Mutational analysis of a nanobody directed at a Hyphomicrobiales ATP-binding protein

A proline, set in the loop between a helix and a strand, is the landmark of the site examined here. The target is an ATP-binding protein from Hyphomicrobiales, or possibly one domain of it, and the binder is a 115-residue nanobody. All structures are computed, and the effect of each mutation is deduced from the modelled interface rather than measured.

Target sequence: MIFVGGASGTGKTTAIERFVARHPDFIHLRASKILSDRKRPLQNLSFADLEENQLVLRNALLASNLRSKVILDGHATIPVTGGYYNVPVSFFDQLPLSALIFLWADPKILLQRKGAPVDARDVKVIEELQRVELQQMRFVANRRDCPFDTVNAMEEHMLEKLLLKHGEAVRFI

Starting nanobody: QVQLQESGGGLVQPGGSLRLSCAASGSIAGLDSVGWYRQPPGKQREWVATILDTGNIFYADSVKGRFAISRDNAKNTVYLQMNDLKPEDTAVYYCNARLGLSQSWGQGTQVTVSS

Here is the predicted structure of the unmutated complex.
Amino acid sequence: MIFVGGASGTGKTTAIERFVARHPDFIHLRASKILSDRKRPLQNLSFADLEENQLVLRNALLASNLRSKVILDGHATIPVTGGYYNVPVSFFDQLPLSALIFLWADPKILLQRKGAPVDARDVKVIEELQRVELQQMRFVANRRDCPFDTVNAMEEHMLEKLLLKHGEAVRFI
Amino acid sequence: QVQLQESGGGLVQPGGSLRLSCAASGSIAGLDSVGWYRQPPGKQREWVATILDTGNIFYADSVKGRFAISRDNAKNTVYLQMNDLKPEDTAVYYCNARLGLSQSWGQGTQVTVSS
């Protein structure tokens, strides 16, 4: 299983879908869709919602036959009032991870894609979101002793190379 | 698991048109994606087009501008409109549906483009 993380709005889900269309032996699992299919809230989350969502997501993933080339599309951190919720490392410890890939984008490009004016405050918010996500993903990768790569969202050919490279690895934990 | 049945294949002259249908045994509205693939004679299966649950659509470069994928959620059916057909489009065409770890393939429909 390859975990692909990154801040919201990087185009992560779309880039993975384009890859899986060309490489149908890969499976794209979207954490948000797994939760919404199970009627879990995705916005305005209490701390209890956050913890329940990780439990529901983990149980859904562990109940599945993970013998295929699987790409888990999700986040290692979630914005909350006053800070960030770090997805517990225990969530990742139970998954058959073979690699982590952090997908990032220039905050100015993300703002332009939304049709919004480029505001220095909004740039700093996006920078902080990406920094916190990167930091948690790096921590997980070090704990799991598995490959960790960073990829610019504008370089989809690099994402494809890494997904193909790590799709040959099958790990059981 | 969703079951898929393709129809609408046949023999057509170069420059002609065909409309393929993929009928699903259940709701397509909740699927992650539905797509079309083709296997030319003696070649590997190749991707043609995909429609996502978000409504986003992608095409292979070889069919872009000539083919159009669409869906009718009320009929649980996905379509591939194929225009300006060429001999290179000759293949068995397969429908594919994805939901989580589940992936379903149809049995295929033959498209032959010949004089």
């Amino acid at each position: 299983m390859i975990f692909v993380g990154g801040a919201s709005g990087t185009g992560k889900t779309t880039a993975i879908e384009r890859f899986v269309a060309r490489h149908p032996d890969f499976i794209h699992l979207r954490a948000s869709k797994i939760l919404s299919d199970r009627k879990r809230p995705l916005q305005n989350l209490s701390f209890a919602d956050l913890e329940e969502n990780q439990l529901v997501l983990r149980n859904a993933l562990l109940a599945s036959n993970l013998r295929s080339k699987v790409i888990l599309d999700g986040h290692a951190t979630i914005p909350v009032t006053g800070g960030y919720y770090n997805v517990p490392v225990s969530f990742f410890d139970q998954l058959p991870l073979s690699a982590l890939i952090f997908l990032w984008a220039d905050p100015k490009i993300l703002l332009q894609r939304k049709g919004a004016p480029v505001d220095a405050r909004d740039v700093k918010v996006i920078e902080e979101l990406q920094r916190v996500e990167l930091q948690q993903m790096r921590f997980v990768a070090n704990r799991r002793d598995c490959p960790f790569d960073t990829v610019n969202a504008m370089e989809e050919h690099m994402l494809e190379k890494l997904l193909l490279k790590h799709g040959e690895a099958v790990r059981f934990i | 698991q969703v079951q898929l049945q393709e129809s609408g294949g046949g023999l057509v002259q170069p420059g002609g048109s065909l409309r393929l249908s993929c009928a699903a045994s259940g709701s397509i509205a909740g699927l992650d994606s539905v797509g079309w693939y083709r296997q030319p004679p003696g070649k590997q299966r190749e991707w043609v087009a995909t429609i996502l649950d978000t409504g986003n659509i992608f095409y292979a470069d070889s069919v872009k501008g000539r083919f159009a994928i669409s869906r009718d959620n009320a009929k649980n059916t996905v379509y591939l409109q194929m225009n300006d057909l060429k001999p290179e489009d000759t293949a068995v065409y397969y429908c594919n549906a994805r939901l989580g770890l589940s992936q379903s393939w149809g049995q295929g429909t033959q498209v032959t483009v010949s004089s």

Residues are numbered sequentially along each chain, without an antibody numbering scheme. In the starting model, the target's Pro24 is surrounded by binder Tyr37, Arg98, Gln103 and Trp105. The target helix preceding it meets binder Trp47, Leu52 and Phe58, and the strand following it runs beside CDR3. Further on, target Arg30 and Lys33 face binder Asp32 and Asp53. Every mutation is made in the binder and judged against the reference, the best design up to that point.

(1) Introduced into CDR3, p.Gly100Leu gives a predicted affinity that is severely compromised. The glycine only grazes the target strand at Ile27, His28 and Leu29, and with leucine no reliable binding mode emerges. The loop may have no room for a large side chain here, or may need a backbone conformation that favors glycine.

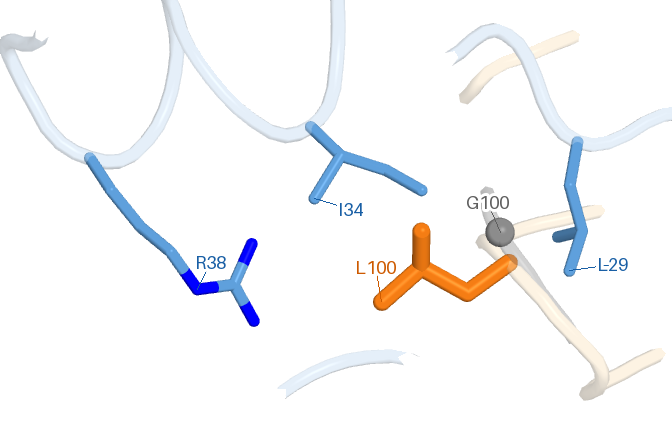
Close-up of p.Gly100Leu with target Leu29, Ile34 and Arg38, showing the old residue in gray, the new side chain in orange and target residues in blue. Only one of the repeated predictions is pictured each time, with dashes for its possible hydrogen bonds; the description keeps to bonds found in a majority of the models.

(2) For the p.Arg98Leu variant, the computed strength of binding shrinks sharply. This CDR3 arginine rests against target Val20 and Pro24 and hydrogen-bonds to the backbone of Pro24 and Phe26. Leucine offers a nonpolar surface but no side-chain donors, which may explain why the complex can no longer be modelled with confidence.

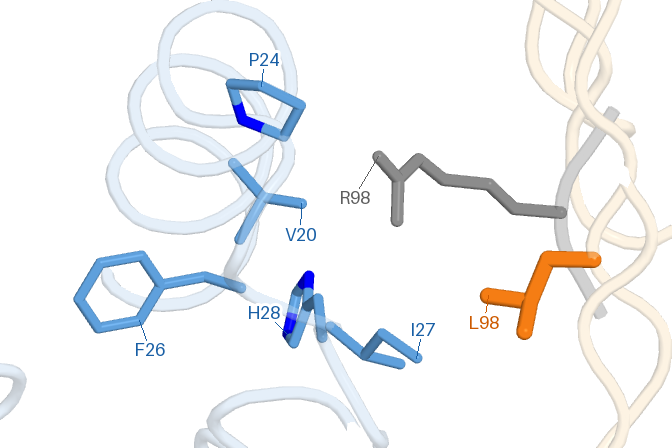
The p.Arg98Leu mutation with target Val20, Pro24, Phe26, Ile27 and His28.

(3) Following p.Asp53Lys, the nanobody is expected to bind less tightly. The CDR2 aspartate forms a salt bridge with target Arg30 and leans on Lys33, whereas lysine finds no lasting partner. In CDR1, Gly30 and Asp32 also lose contacts with this basic patch, suggesting that removing the acid loosens the surrounding interface.

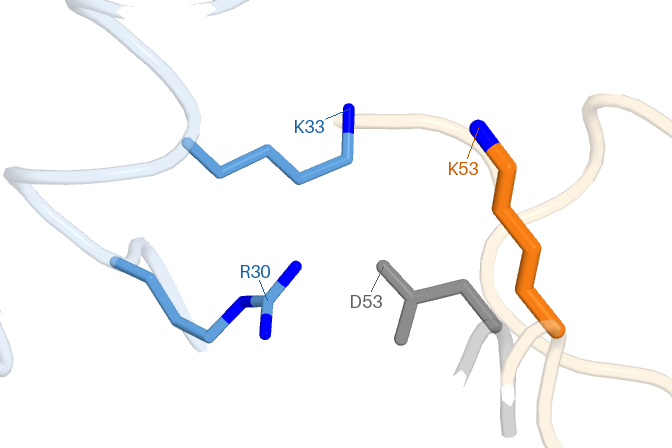
The p.Asp53Lys mutation with target Arg30 and Lys33.

(4) The p.Asp32Glu variant is predicted to bind on a par with the reference. Aspartate pairs with target Arg30 and Lys33; the longer glutamate keeps the salt bridge to Arg30 but only packs against Lys33. Binder Arg98 meanwhile trades its contacts with Pro24 and Phe26 for a salt bridge to target Glu17. Keeping the negative charge seems sufficient, and Asp32 stays.

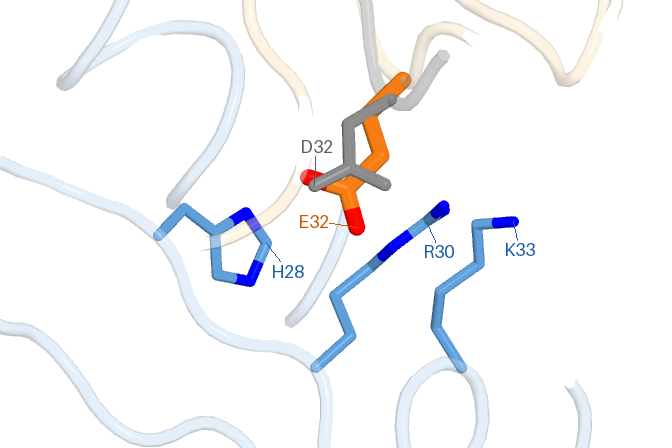
The p.Asp32Glu mutation with target His28, Arg30 and Lys33.

(5) Next to the reference, the p.Gly30Met variant binds worse in the prediction. Glycine and methionine make the same backbone hydrogen bond to target Lys33, so the contacts do not explain the decline. A long side chain may be awkward to accommodate in this part of CDR1.

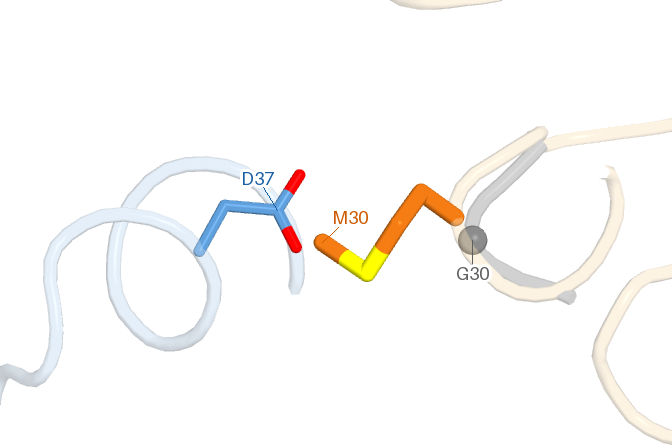
The p.Gly30Met mutation with target Asp37.

(6) Introduced into CDR1, p.Asp32Gly leaves the modelled affinity greatly compromised. Glycine cannot reproduce the aspartate's salt bridges to target Arg30 and Lys33 or its packing on Lys33, and the nanobody has no dependable placement. Given that glutamate is tolerated, the missing acidic side chain is a likely cause, although added loop flexibility could contribute.

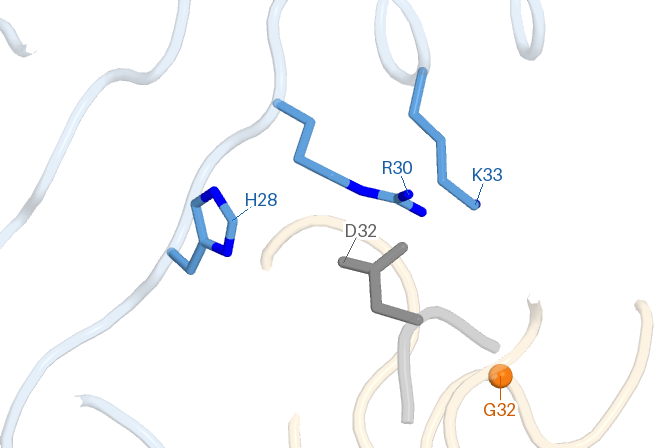
The p.Asp32Gly variant laid onto the earlier design's pose, with target His28, Arg30 and Lys33.

(7) For the p.Arg98Ser variant, the predicted strength of binding falls steeply. No credible complex is obtained. Serine can donate a hydrogen bond, but it is probably too short to reach the backbone of target Pro24 and Phe26 or to cover Val20 as arginine does.

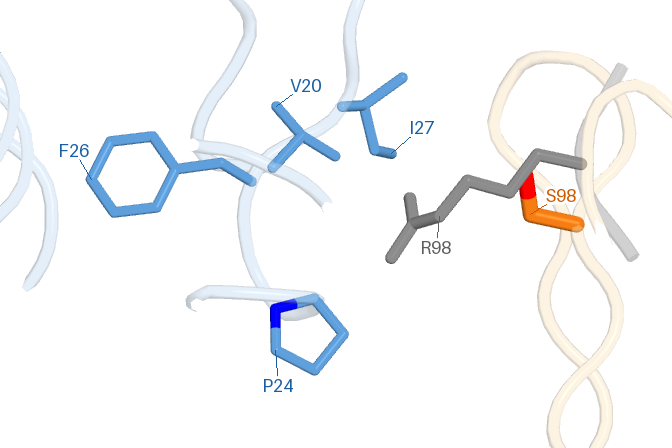
The p.Arg98Ser mutation with target Val20, Pro24, Phe26 and Ile27.

(8) Following p.Gly30Ser, the nanobody is expected to bind about as tightly as the reference. The backbone hydrogen bond to target Lys33 survives, and the hydroxyl adds no contact. Position 30 appears to accept a small side chain more readily than methionine, but the mutation is not carried forward.

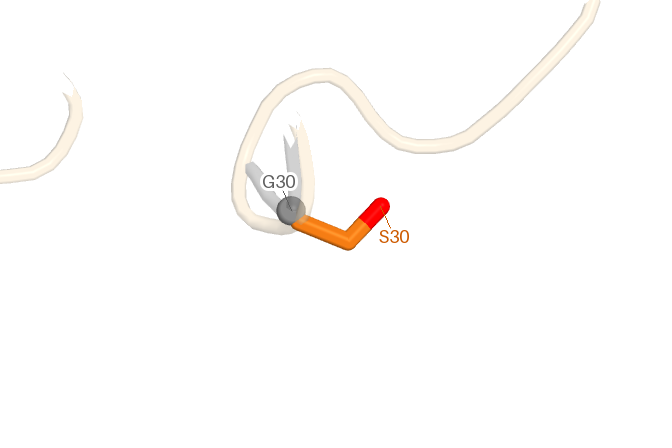
Close-up of p.Gly30Ser, with no target residue near enough to be drawn.

(9) The p.Arg98Tyr variant is predicted to show far weaker binding than the reference. As with leucine and serine, the arginine's contacts around target Pro24 give way to an uncertain placement. Neither a nonpolar chain, a small hydroxyl nor an aromatic ring substitutes, which suggests that the position needs arginine's combination of reach, flexibility and positively charged donor group.

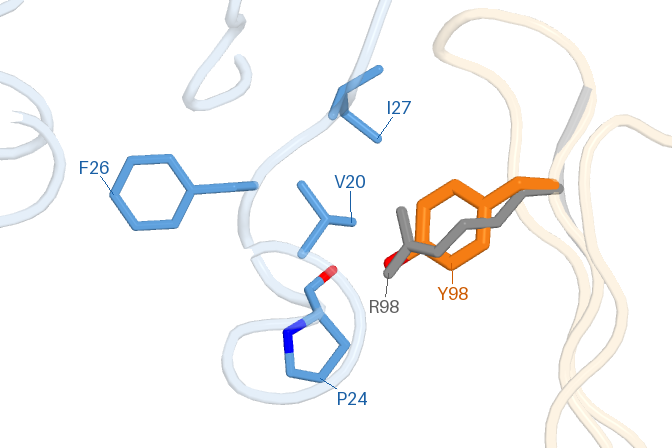
The p.Arg98Tyr variant laid onto the earlier design's pose, with target Val20, Pro24, Phe26 and Ile27.

(10) Compared with the reference, the p.Leu101Thr variant is predicted to bind better. In CDR3, leucine spans target Ile27, Leu29, Ser64 and Leu66, while threonine touches only Ile27 and Leu29 on the strand. Elsewhere, binder Phe58 gains packing on Glu17, and Arg98 a hydrogen bond to the Val20 backbone. The smaller residue may let the nanobody settle against the target helix. This design becomes the reference.

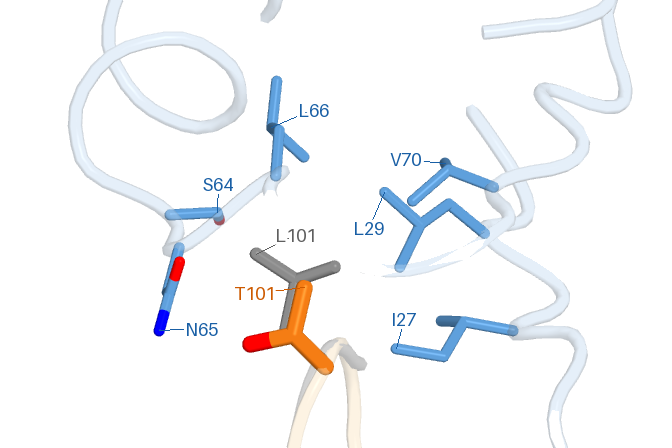
The p.Leu101Thr mutation with target Ile27, Leu29, Ser64 and Leu66 among the surrounding residues.

(11) Introduced into the Thr101 background, p.Gly30Ser gives a computed affinity that is essentially conserved. Serine again makes only the backbone hydrogen bond to target Lys33 that glycine already provides. Gly30 is retained.

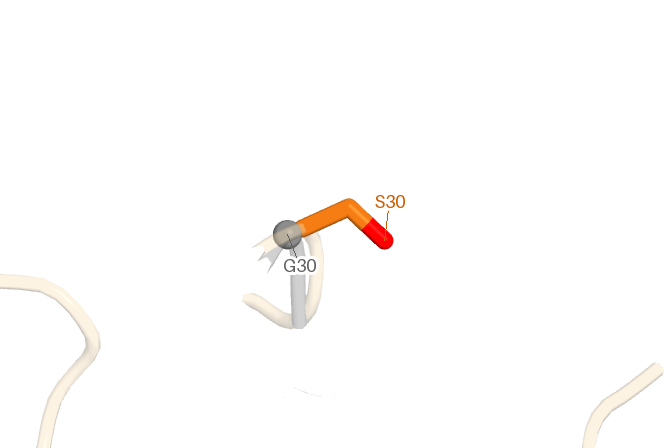
Close-up of p.Gly30Ser in the Thr101 background, where no target residue lies close enough to appear.

(12) For the p.Gln103Ile variant, the predicted strength of binding persists at about the same level. This CDR3 position exchanges a hydrogen bond to the target's Pro24 backbone for nonpolar contact with Ile27. Binder Tyr37 loses packing on Ala21, and the contacts newly gained by Phe58 and Arg98 disappear. Gains and losses may cancel, and the reference is unchanged.

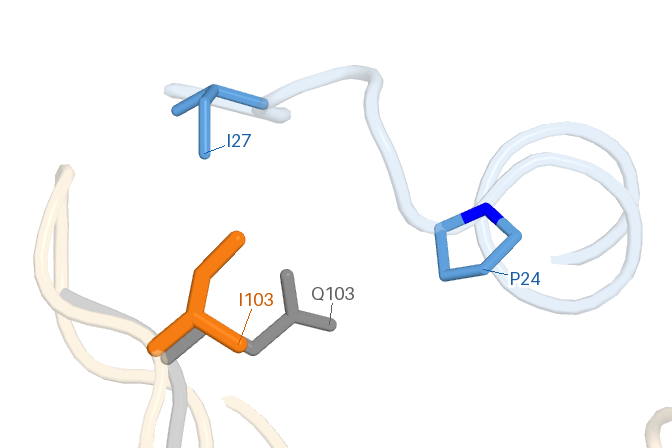
The p.Gln103Ile mutation with target Pro24 and Ile27.

(13) Following p.Asp32Asn, the nanobody is expected to hold the target less tightly. Asparagine still lies against target Lys33 but cannot form salt bridges with it or with Arg30, and a new pairing of binder Asp53 with Lys33 does not make up the deficit. Because the amide nearly matches aspartate in shape, the series points to charge as important, with side-chain bulk preserving part of the interaction.

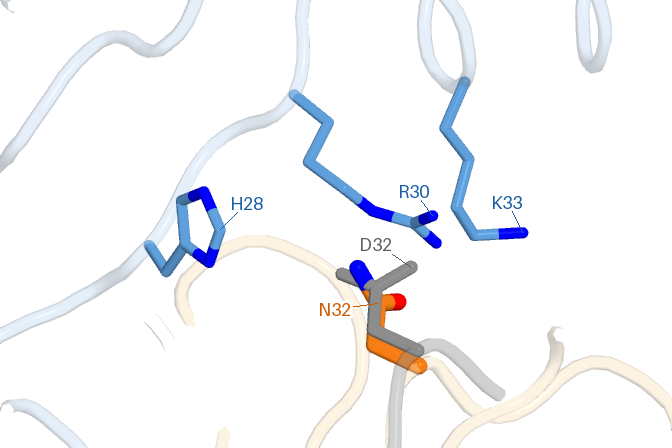
The p.Asp32Asn mutation with target His28, Arg30 and Lys33.

(14) The p.Gly100Lys variant is expected to bind much more weakly than the reference. Where glycine merely brushes the strand, lysine brings a positive charge close to target Arg38. Binder Gly30 loses its hydrogen bond to Lys33, although Asp53 gains a salt bridge there. Repulsion may contribute, but neutral leucine also fares badly, so bulk or backbone geometry is the likelier shared cause.

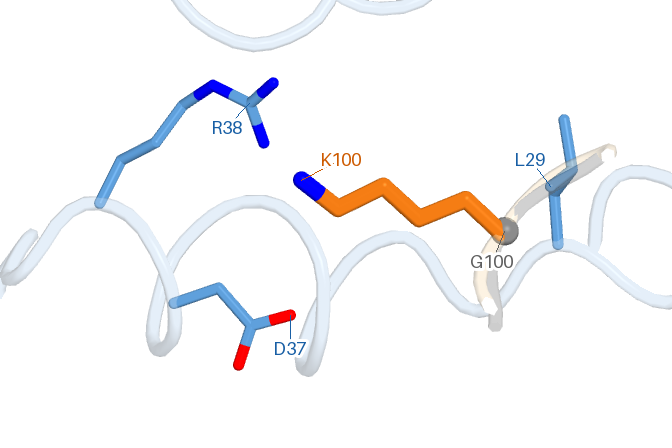
The p.Gly100Lys mutation with target Leu29, Asp37 and Arg38.

(15) Next to the reference, the p.Gln103Val variant binds better in the model. Valine gives up the hydrogen bond to the Pro24 backbone and only skims target Ile27. Binder Asp32 also loses packing on Lys33, Phe58 its packing on Glu17, and Arg98 its bond to Val20, so the contacts do not account for the gain. Valine may suit the shape of CDR3, though the larger isoleucine brings no such benefit. The reference now carries p.Leu101Thr + p.Gln103Val.

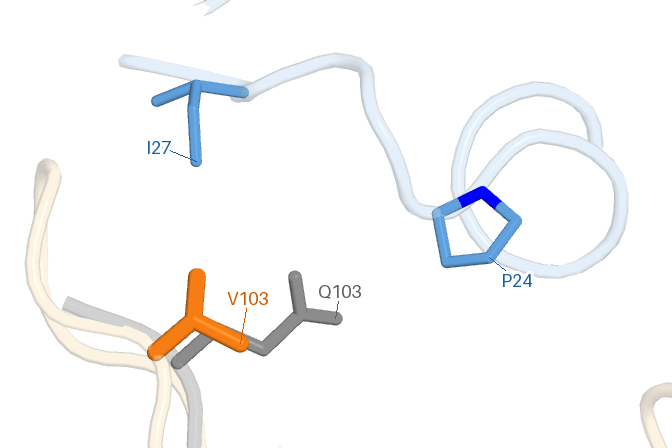
The p.Gln103Val mutation with target Pro24 and Ile27.

(16) Introduced into CDR2, p.Asp53Pro gives a predicted affinity that is compromised. Proline maintains neither the salt bridge to target Arg30 nor the packing on Lys33, and binder Gly30 again loses its hydrogen bond. Binder Asp32 no longer sits near the like-charged target Asp37, but this does not compensate. The similar result with lysine implicates loss of the carboxylate.

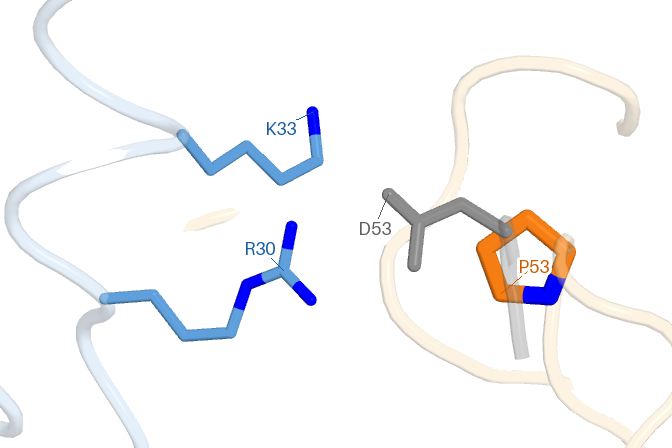
The p.Asp53Pro mutation with target Arg30 and Lys33.

(17) For the p.Leu52Phe variant, the computed strength of binding grows. Leucine in CDR2 contacts only target Glu17, whereas the aromatic ring extends along the helix to Val20 and Ala21. Binder Thr54 gains a hydrogen bond to Glu17, and Asp32 regains its packing on Lys33 and is no longer close to Asp37. Broader nonpolar coverage plausibly outweighs the approach of binder Asp53 to the like-charged Glu17 and the lost contact of Thr101 with Ile27. The mutation joins the reference.

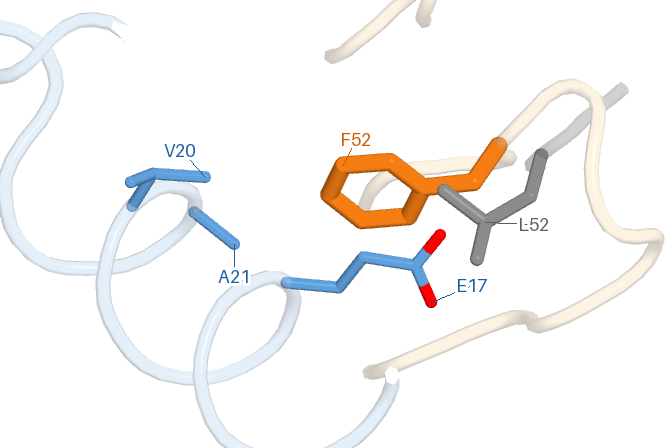
The p.Leu52Phe mutation with target Glu17, Val20 and Ala21.

(18) Following p.Asn56His, the nanobody is expected to bind about as tightly as the reference. The CDR2 asparagine hydrogen-bonds to target Thr14 and Glu17; histidine keeps the bond to Glu17 and packs against both residues. Ring contact appears to offset the lost polar interaction, and Asn56 is kept.

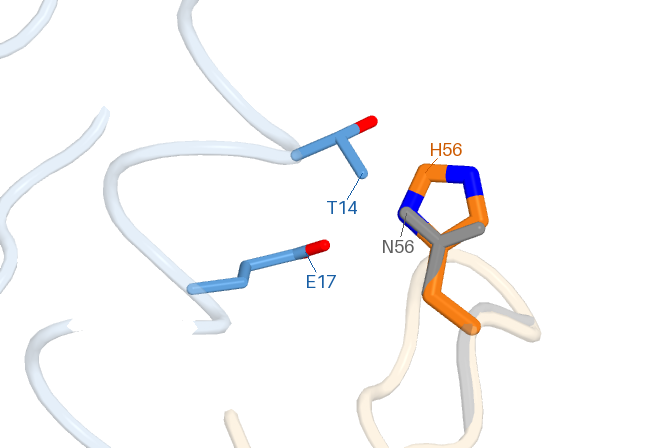
The p.Asn56His mutation with target Thr14 and Glu17.

The best design overall is p.Leu52Phe + p.Leu101Thr + p.Gln103Val. Its interface is modelled with confidence, and it is predicted to bind far better than the starting nanobody.

Final nanobody: QVQLQESGGGLVQPGGSLRLSCAASGSIAGLDSVGWYRQPPGKQREWVATIFDTGNIFYADSVKGRFAISRDNAKNTVYLQMNDLKPEDTAVYYCNARLGTSVSWGQGTQVTVSS

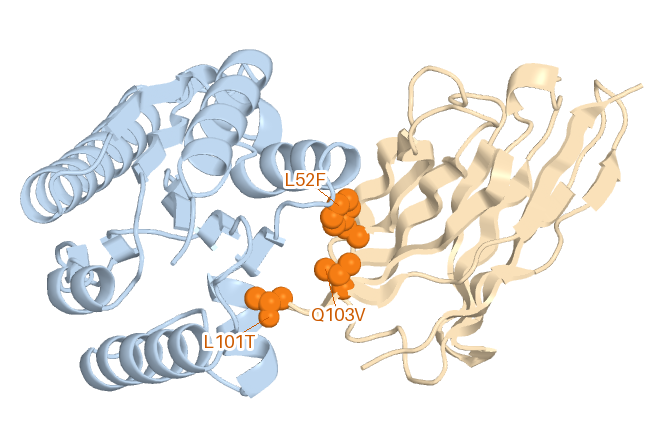
The whole final complex, with the target in pale blue, the binder in pale orange and the side chains that differ from the start as orange spheres.

The predictions favor a binder that engages the target's proline loop, its basic patch and its helix together. At the loop, they favor arginine at binder position 98, bonding to the backbone of Pro24 and Phe26; leucine, serine and tyrosine are to be avoided. Opposite target Arg30 and Lys33, they favor acids: aspartate or glutamate at binder position 32, and aspartate at 53. The neutral or positive replacements tried there all lower the predicted affinity.

Along the target helix, the models prefer an aromatic ring at binder position 52 over Val20 and Ala21, with a polar residue such as asparagine or histidine at 56 facing Thr14 and Glu17. Framework Tyr37 and Trp47 and CDR2 Phe58 also cover this region, although their roles are untested. Beside the target strand, compact binder residues are favored: glycine at 100, threonine at 101 and valine at 103. Binder position 30 likewise does best with glycine or serine, and long side chains at 30 or 100 are to be avoided.